Reading the interface between a nanobody and a bacterial UBP-type domain

A surface rich in serines, charged side chains and exposed backbone is comfortable in water. A binder must replace the hydrogen bonds that water supplies while also fitting the nonpolar groups scattered among them. This is the problem posed by our target, a bacterial UBP-type domain-containing protein, at a site built from loops and neighbouring strands.

The target sequence, which may be one domain of the protein, is: METQICKHLKLLVVKPADKYYCEECVKTGSSWLHLRACQTCGTVLCCDSSPNQHASKHAAHTHHPVVISAEPGEYWAYCYPHDQMIDIDPY

The starting binder is a nanobody with this sequence: EVQLVESGGGLVQPGRSLTLSCAASGFTSSIYYGGWYRQAPGKQRELVAAIDDERTVYADSVKGRFTISRDNAKNSIYLQMNSLRPEDTALYYCAASDSPYDKPYYWGQGTQVTVSS

Predicted structure:
């Protein structure tokens, strides 16, 4: 049974990542595991399996609800407030 | 039912090594993220190391001393801890997810590591 997707994901117009590094981690020389791209402001930030968890902290601070994966071959979007993920078409 | 069981903790002297093990069971698909976290008394839980198919990442405080690895045949995640320091004293938790989302879903019970003379 499929859960109905939230408003944020229904209205999503995918904004592909344009950077290949965590924009906050590089300021301190820190490392990341995977990258996410904020679908509101476009900043590229590290995932929660990274030491600094910049993407989720950014979402909490700014209330920007949606990220996409910025990893090669991963085509999905995630909404933080609704805790929902959808696949998106390759771009 | 997903279960993560840690082992290998103990009391060790500074400068010594320990290997932590995490045996995972009950996942319906492959583990996507695996990781080790730690929490010292009075402190927030922090990521120590994480691993996926291609990459590993470490907290700055453990870089060069700790190594995360995994064995997919055994569905297990390991943390090799070398050159242990008193500051490494904490309850160490294994965490894993079969989801690409930004956080582990499942946690072990924790195994205590104490580094002291």
């Amino acid at each position: 049974m499929e859960t109905q997707i939230c408003k944020h994901l229904k209205l999503l117009v995918v904004k592909p990542a344009d950077k290949y590094y965590c924009e906050e981690c590089v300021k301190t020389g820190s490392s990341w595991l995977h990258l996410r791209a904020c679908q509101t402001c476009g900043t590229v930030l590290c995932c929660d399996s990274s030491p600094n968890q910049h993407a989720s902290k950014h979402a909490a601070h700014t209330h920007h609800p949606v990220v996409i994966s910025a990893e090669p071959g991963e085509y999905w979007a995630y909404c933080y407030p609704h805790d929902q993920m959808i696949d998106i078409d390759p771009y | 039912e997903v279960q993560l069981v840690e082992s290998g903790g103990g009391l060790v002297q500074p400068g010594r090594s320990l290997t932590l093990s995490c045996a995972a069971s009950g996942f319906t698909s492959s583990i996507y993220y695996g990781g080790w976290y730690r929490q010292a008394p009075g402190k927030q839980r922090e990521l120590v190391a994480a691993i996926d198919d291609e990459r590993t990442v470490y907290a700055d405080s453990v870089k060069g001393r700790f190594t995360i690895s995994r064995d997919n045949a055994k569905n297990s995640i390991y943390l090799q801890m070398n050159s242990l320091r008193p500051e490494d004293t904490a309850l160490y938790y294994c965490a894993a997810s079969d989801s690409p989302y930004d956080k582990p879903y499942y946690w072990g019970q924790g195994t205590q590591v104490t580094v002291s003379s």

All structures here are computer models, and their effects on binding are predicted rather than measured. Residues are numbered sequentially along each chain, without an antibody numbering scheme. Each mutant is made from, and compared with, the incumbent, meaning the best design so far.

We begin with Tyr33Lys in CDR1, the binder's first recognition loop. The tyrosine rests against target Leu33, His34 and Ser49 and hydrogen bonds to His34 and Arg36. The prediction is that Tyr33Lys greatly weakens binding. The mutant has no reliable bound model, but a plausible cause is the positive charge placed near target Arg36.

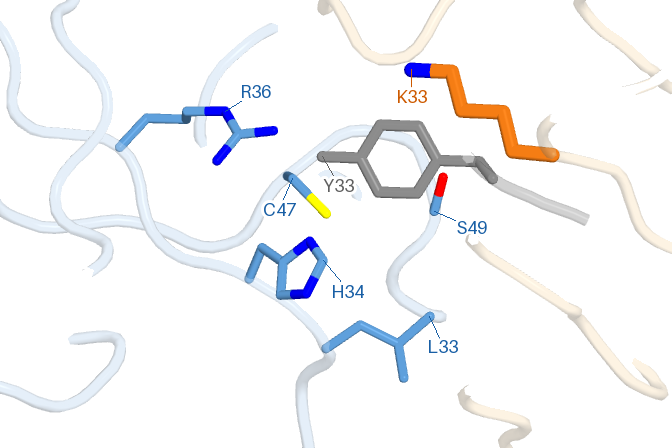
Tyr33Lys is shown with the old side chain in gray, the new one in orange, and target residues including Leu33, His34 and Arg36 in blue. Only one of the repeated predictions is pictured each time, with dashes for its possible hydrogen bonds; the text goes by what most predictions agree on, which may be fewer bonds.

Tyr101Trp/Asp102Trp alters CDR3, where Tyr101 lies against target Tyr78 and Met85. Binder Asp102 forms a salt bridge with target Arg36 and touches Cys47 and the like-charged Asp48. Carrying both tryptophans, the nanobody is predicted to be a much weaker binder than the incumbent. Its placement is uncertain, and either the added bulk or the lost salt bridge could be responsible.

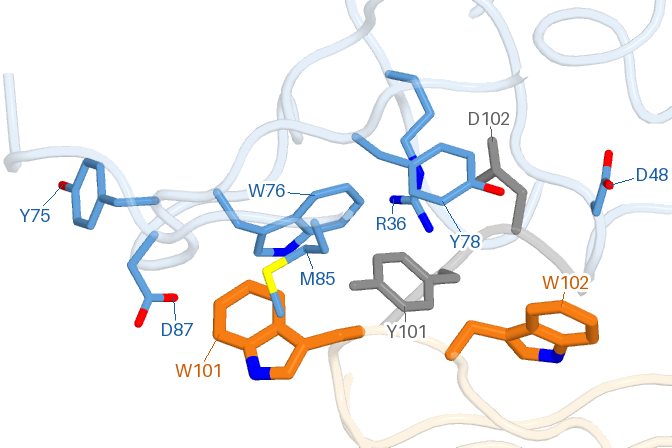
Tyr101Trp/Asp102Trp is overlaid on the earlier pose, beside target Arg36, Asp48, Tyr78 and Met85.

In Tyr32Ser/Arg55Tyr, the outgoing CDR1 tyrosine touches target His34 and hydrogen bonds to Glu74. The CDR2 arginine pairs with target Glu71 and hydrogen bonds to His34 and the Leu33 backbone. For this mutant, computed affinity falls sharply. No dependable arrangement emerges. Removing the partners of both target glutamates may be costly, though the substitutions cannot be judged separately.

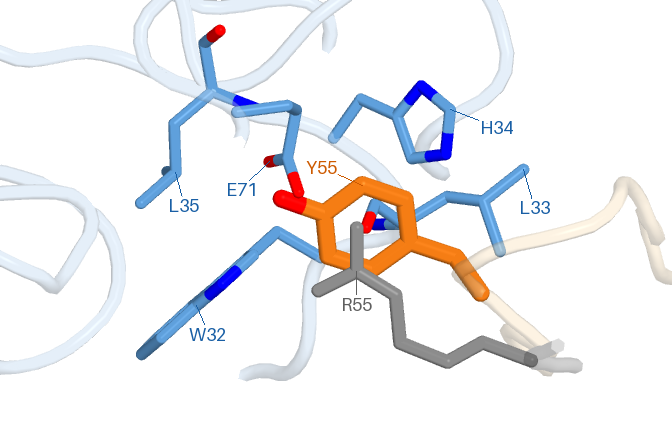
Arg55Tyr is overlaid on the earlier pose, near target Leu33, His34 and Glu71.

Val57Thr replaces a CDR2 valine nestled against target Ser31, Trp32, Leu33 and Pro51. The change seems to help predicted binding, and the mutant becomes the incumbent. Threonine keeps most of the packing and adds hydrogen bonds to target Ser31 and the Trp32 backbone. Elsewhere, binder Asp60 gains a hydrogen bond to target Ser30, while binder Lys63 loses its bond to target Ser31. Threonine has nearly the shape of valine, so it probably satisfies this polar loop without disturbing the fit.

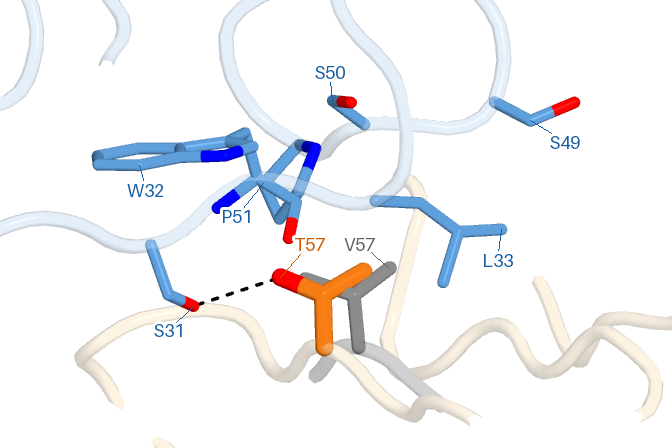
Val57Thr is shown against target Ser31, Trp32, Leu33 and Pro51.

Lys103Thr removes a CDR3 lysine that, in the incumbent, forms a salt bridge with target Asp83 and a hydrogen bond with Tyr78. If it is introduced, the computed verdict is severe impairment. The mutant cannot be placed with confidence. Threonine is short and neutral, and presumably lacks the reach and charge that these partners need.

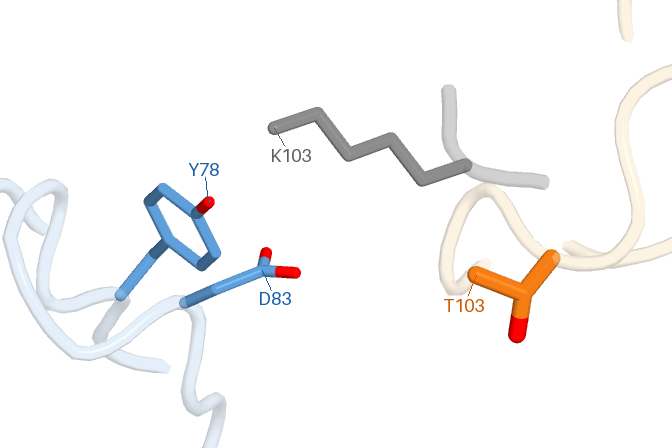
Lys103Thr is overlaid on the earlier pose, with target Tyr78 and Asp83.

Tyr33Arg returns to the binder tyrosine that hydrogen bonds to target His34 and Arg36. Here the prediction is plain: the mutant binds worse. The arginine only grazes target Asp48 and Ser49. Its neighbours adjust, with binder Asp52 gaining a hydrogen bond to target Ser49, while target His34 loses its packing with binder Tyr32 and its hydrogen bond with binder Arg55. As with lysine, a positive charge near target Arg36 may be the trouble.

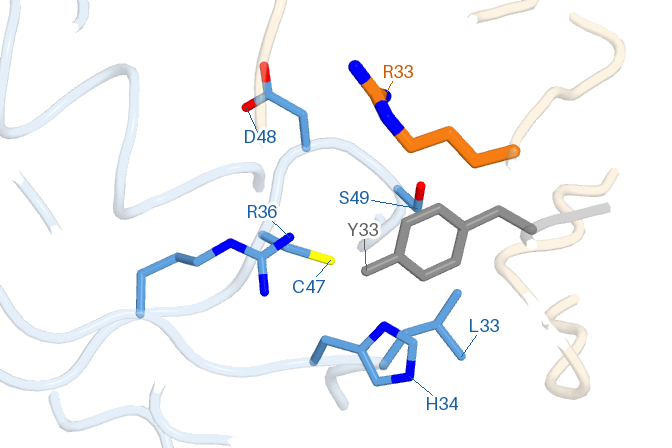
Tyr33Arg is shown among target His34, Arg36, Asp48 and Ser49.

Ala59Met/Ser99Thr changes a CDR2 alanine that just brushes target Pro51 and a CDR3 serine with no lasting target contact. The expectation from the model is that the pair strengthens binding, and both substitutions join the incumbent. Met59 now packs against target Pro51, Thr99 still has no steady partner, and binder Lys103 loses its hydrogen bond to target Tyr78. Better nonpolar coverage of the proline ring is an attractive explanation, but neither substitution is tested alone.

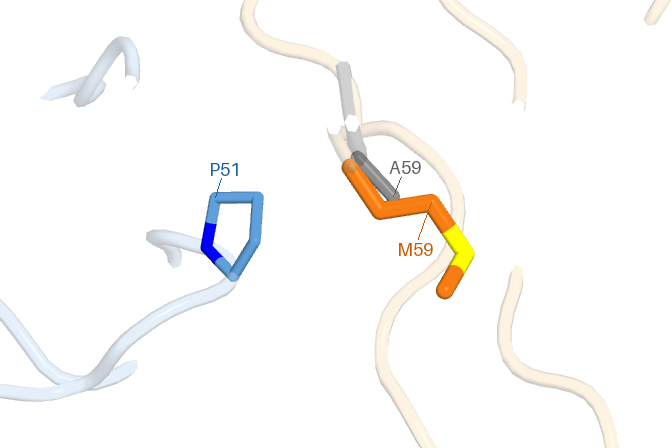
Ala59Met is shown beside target Pro51.

Pro104Phe replaces a CDR3 proline that makes no persistent contact with the target. Carrying it, the nanobody is predicted to bind about as well as the incumbent, which stays in place. The phenylalanine reaches target Ser49, and binder Asp102 picks up contact with target Cys47. A ring laid against a small polar residue may simply earn too little to matter.

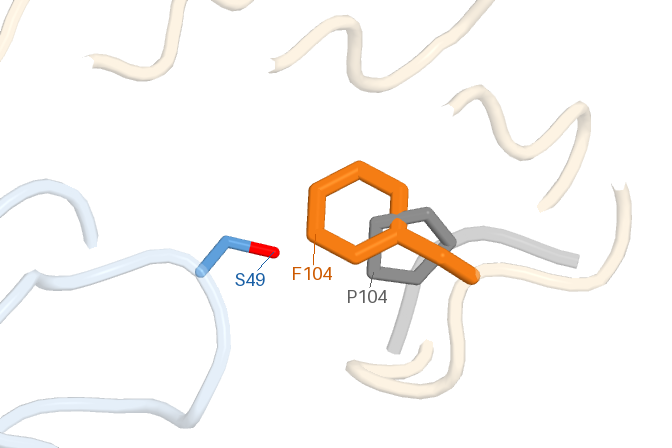
Pro104Phe is shown beside target Ser49.

Tyr101Asn removes a CDR3 ring that now lies against target Trp76 and Met85. For this mutant, modelled affinity falls relative to the incumbent. The packing disappears, and the backbone hydrogen bond to target Arg36 passes from binder Pro100 to Asn101. A small amide is probably a poor cover for this aromatic and sulfur-containing patch.

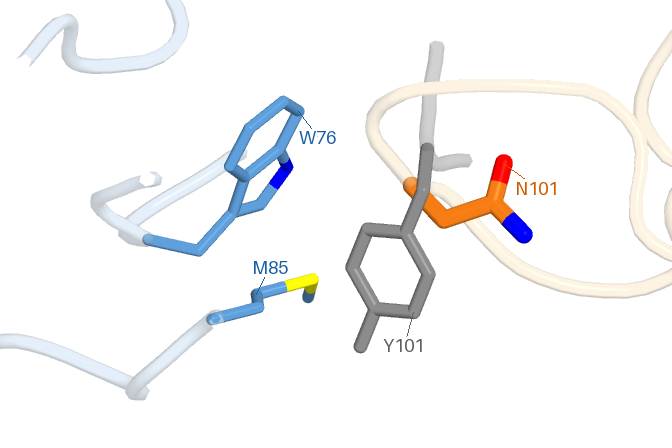
Tyr101Asn is shown with target Trp76 and Met85.

Thr57Leu/Met59Phe alters the binder threonine that hydrogen bonds to target Ser31 and Trp32, together with the methionine on target Pro51. In the model, the change seems to hurt badly, leaving no trustworthy bound arrangement. Leucine has no hydroxyl, and the bulkier side chains may crowd each other around the proline, but the blame cannot be divided.

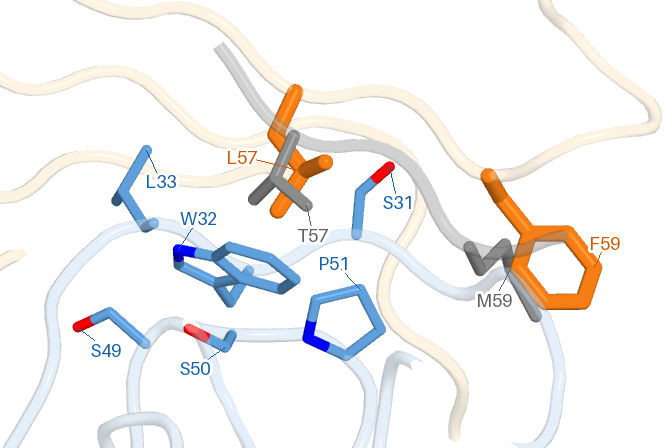
Thr57Leu/Met59Phe is shown against target Ser31, Trp32, Leu33 and Pro51.

Ala50Phe/Ile51Val changes CDR2 residues that lightly touch target Leu33, with the alanine also skimming Ser49. With this pair introduced, the predicted verdict is a large loss of binding. There is no reliable complex to inspect. Light contact need not mean spare room, so the phenylalanine may not fit, although the valine could also contribute.

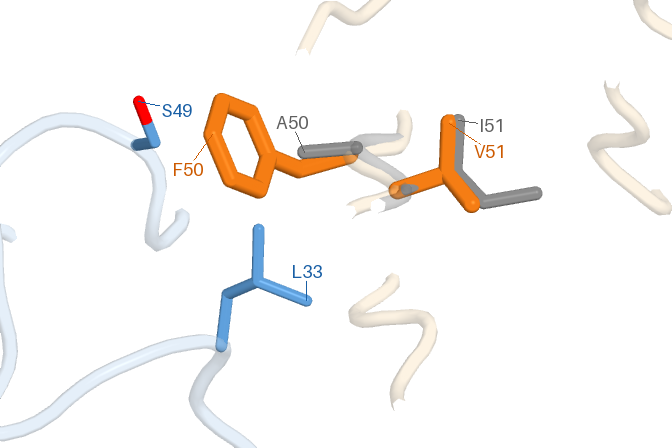
Ala50Phe/Ile51Val is overlaid on the earlier pose, near target Leu33 and Ser49.

Tyr58Leu replaces a CDR2 tyrosine at the fringe of target Ser31 and Pro51. The computed result is that the mutant binds about the same, so it is not carried forward. Leu58 hydrogen bonds through its backbone to target Ser31, and binder Asp60 settles against target Ser30. A backbone bond needs no particular side chain, which may explain the tolerance.

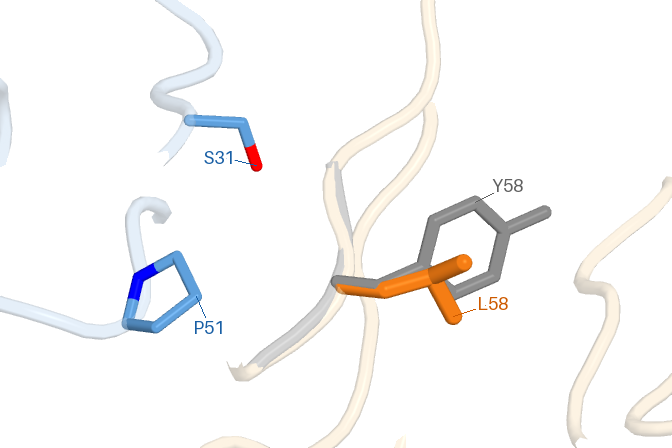
Tyr58Leu is shown with target Ser31 and Pro51.

Tyr33Phe/Pro100Thr removes the hydroxyl from the binder tyrosine bonded to target His34 and Arg36. It also replaces a CDR3 proline that touches target Glu74 and offers its backbone to Arg36. The prediction is that the pair weakens binding greatly. Phe33 keeps only the packing against target Ser49, while Thr100 still touches target Glu74 but loses the backbone bond. A large ring without polar anchoring, or a loop loosened by losing proline, could each account for this.

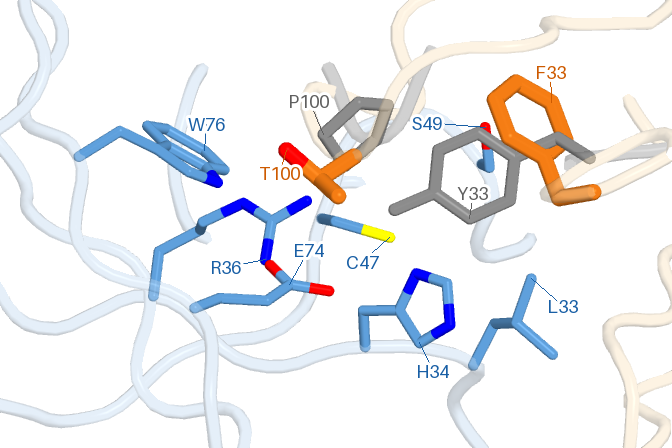
Tyr33Phe/Pro100Thr is shown among target His34, Arg36, Ser49 and Glu74.

Asp52Tyr/Thr57Val replaces a CDR2 aspartate that lies against target Leu33 and hydrogen bonds to His34. It also restores the original valine in place of the threonine bonded to target Ser31 and Trp32. Carrying both, the nanobody is expected to be a far weaker binder than the incumbent. The modelling does not settle on a convincing complex. Reversing Val57Thr should cost something by itself, but the starting design docks with that valine, so a bulky tyrosine beside target His34 probably adds to the damage.

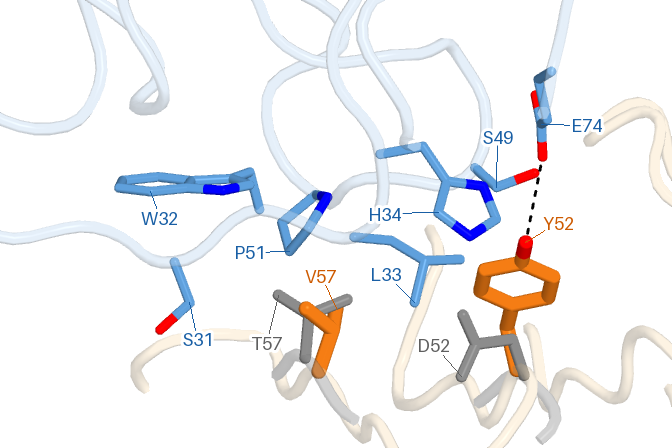
Asp52Tyr/Thr57Val is shown against target Ser31, Trp32, Leu33 and His34.

Tyr32Lys/Met59Ala replaces the binder tyrosine that meets target His34 and Glu74, and shortens the methionine on target Pro51. For this mutant, predicted affinity drops steeply relative to the incumbent. Lys32 finds no steady partner, and Ala59 scarcely reaches the proline. Hydrogen bonds from binder Arg55 to target His34 and from binder Pro100 to target Arg36 also vanish. Losing packing in separate places probably loosens the wider interface.

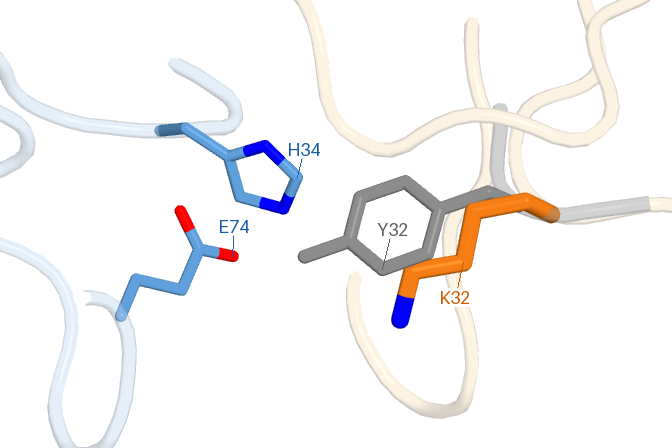
Tyr32Lys is shown with target His34 and Glu74.

Tyr33Val puts a small branched side chain in place of the CDR1 tyrosine, which still rests on target Leu33, His34 and Ser49 and hydrogen bonds to His34 and Arg36. In the model, the change seems to help, and the mutant becomes the incumbent. The valine only skims target Leu33 and Ser49, so its own contacts do not explain the gain. In CDR3, however, binder Asp102 loses its close approach to the like-charged target Asp48 and hydrogen bonds to target Ser49, while binder Lys103 recovers its bond to target Tyr78. Removing the ring without adding a charge may give that loop room to settle more comfortably.

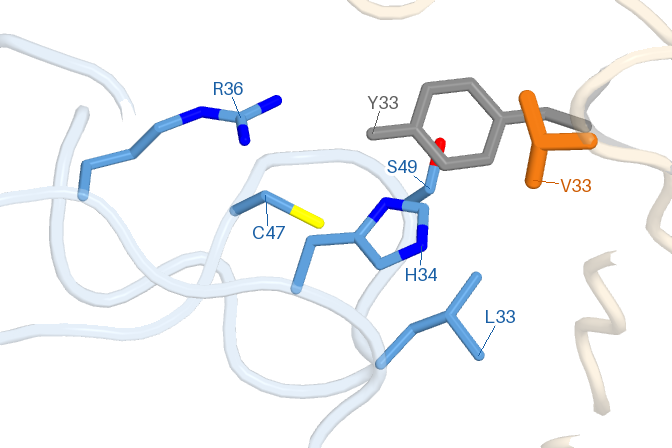
Tyr33Val is shown among target Leu33, His34, Arg36 and Ser49.

Tyr105Gly strips the side chain from a CDR3 tyrosine that only brushes target Ser49. If it is introduced, the computed verdict is essentially no change, and the incumbent stays. Glycine has no lasting target contact, and binder Asp102 returns to the side of target Asp48, giving up its hydrogen bond to Ser49. The ring probably contributes little, and the result warns against crediting the gain from Tyr33Val to the shift of Asp102 alone.

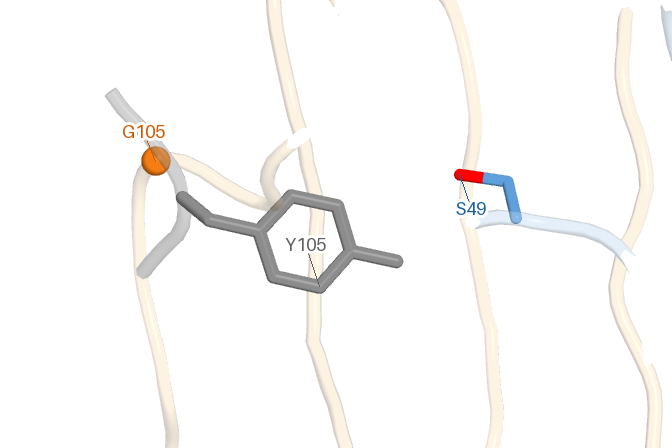
Tyr105Gly is shown beside target Ser49.

The best design overall carries Tyr33Val/Val57Thr/Ala59Met/Ser99Thr. It is predicted to bind far better than the starting nanobody, and its interface is modelled with confidence.

Its sequence is: EVQLVESGGGLVQPGRSLTLSCAASGFTSSIYVGGWYRQAPGKQRELVAAIDDERTTYMDSVKGRFTISRDNAKNSIYLQMNSLRPEDTALYYCAASDTPYDKPYYWGQGTQVTVSS

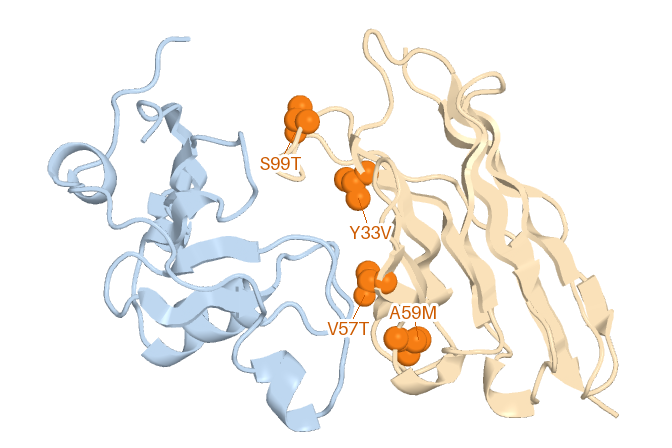
The whole final complex is shown with the target in pale blue, the binder in pale orange, and the side chains of Tyr33Val/Val57Thr/Ala59Met/Ser99Thr as orange spheres.

Taken together, the predictions favour a binder that answers the target's charges. Binder Arg55 pairs with target Glu71, binder Asp102 with target Arg36, and binder Lys103 with target Asp83. Every mutant that removes one of these side chains is predicted to bind much worse, although only the lysine is tested alone. Around target His34, the models likewise favour keeping binder Tyr32, which also reaches target Glu74, and binder Asp52, with the same caution about paired substitutions.

Elsewhere, size matters alongside polarity. Binder position 57 does best with threonine, which is compact and offers a hydroxyl to the target loop at Ser31 and Trp32. Position 101 prefers tyrosine to a small amide over target Trp76 and Met85. Methionine at 59 joins the framework residue Leu47 in covering target Pro51, though its benefit is not separated from that of Thr99. At binder position 33, small, neutral valine is the best of the residues tried, even though tyrosine touches more of the target.

Binder positions 58, 104 and 105 accept the substitutions tried with little predicted effect. What the predictions argue against is a positive charge at binder position 33, the loss of a salt bridge and, more tentatively, larger or more rigid side chains at 50, 52, 57, 59 and 102, where the binder already sits close to the target.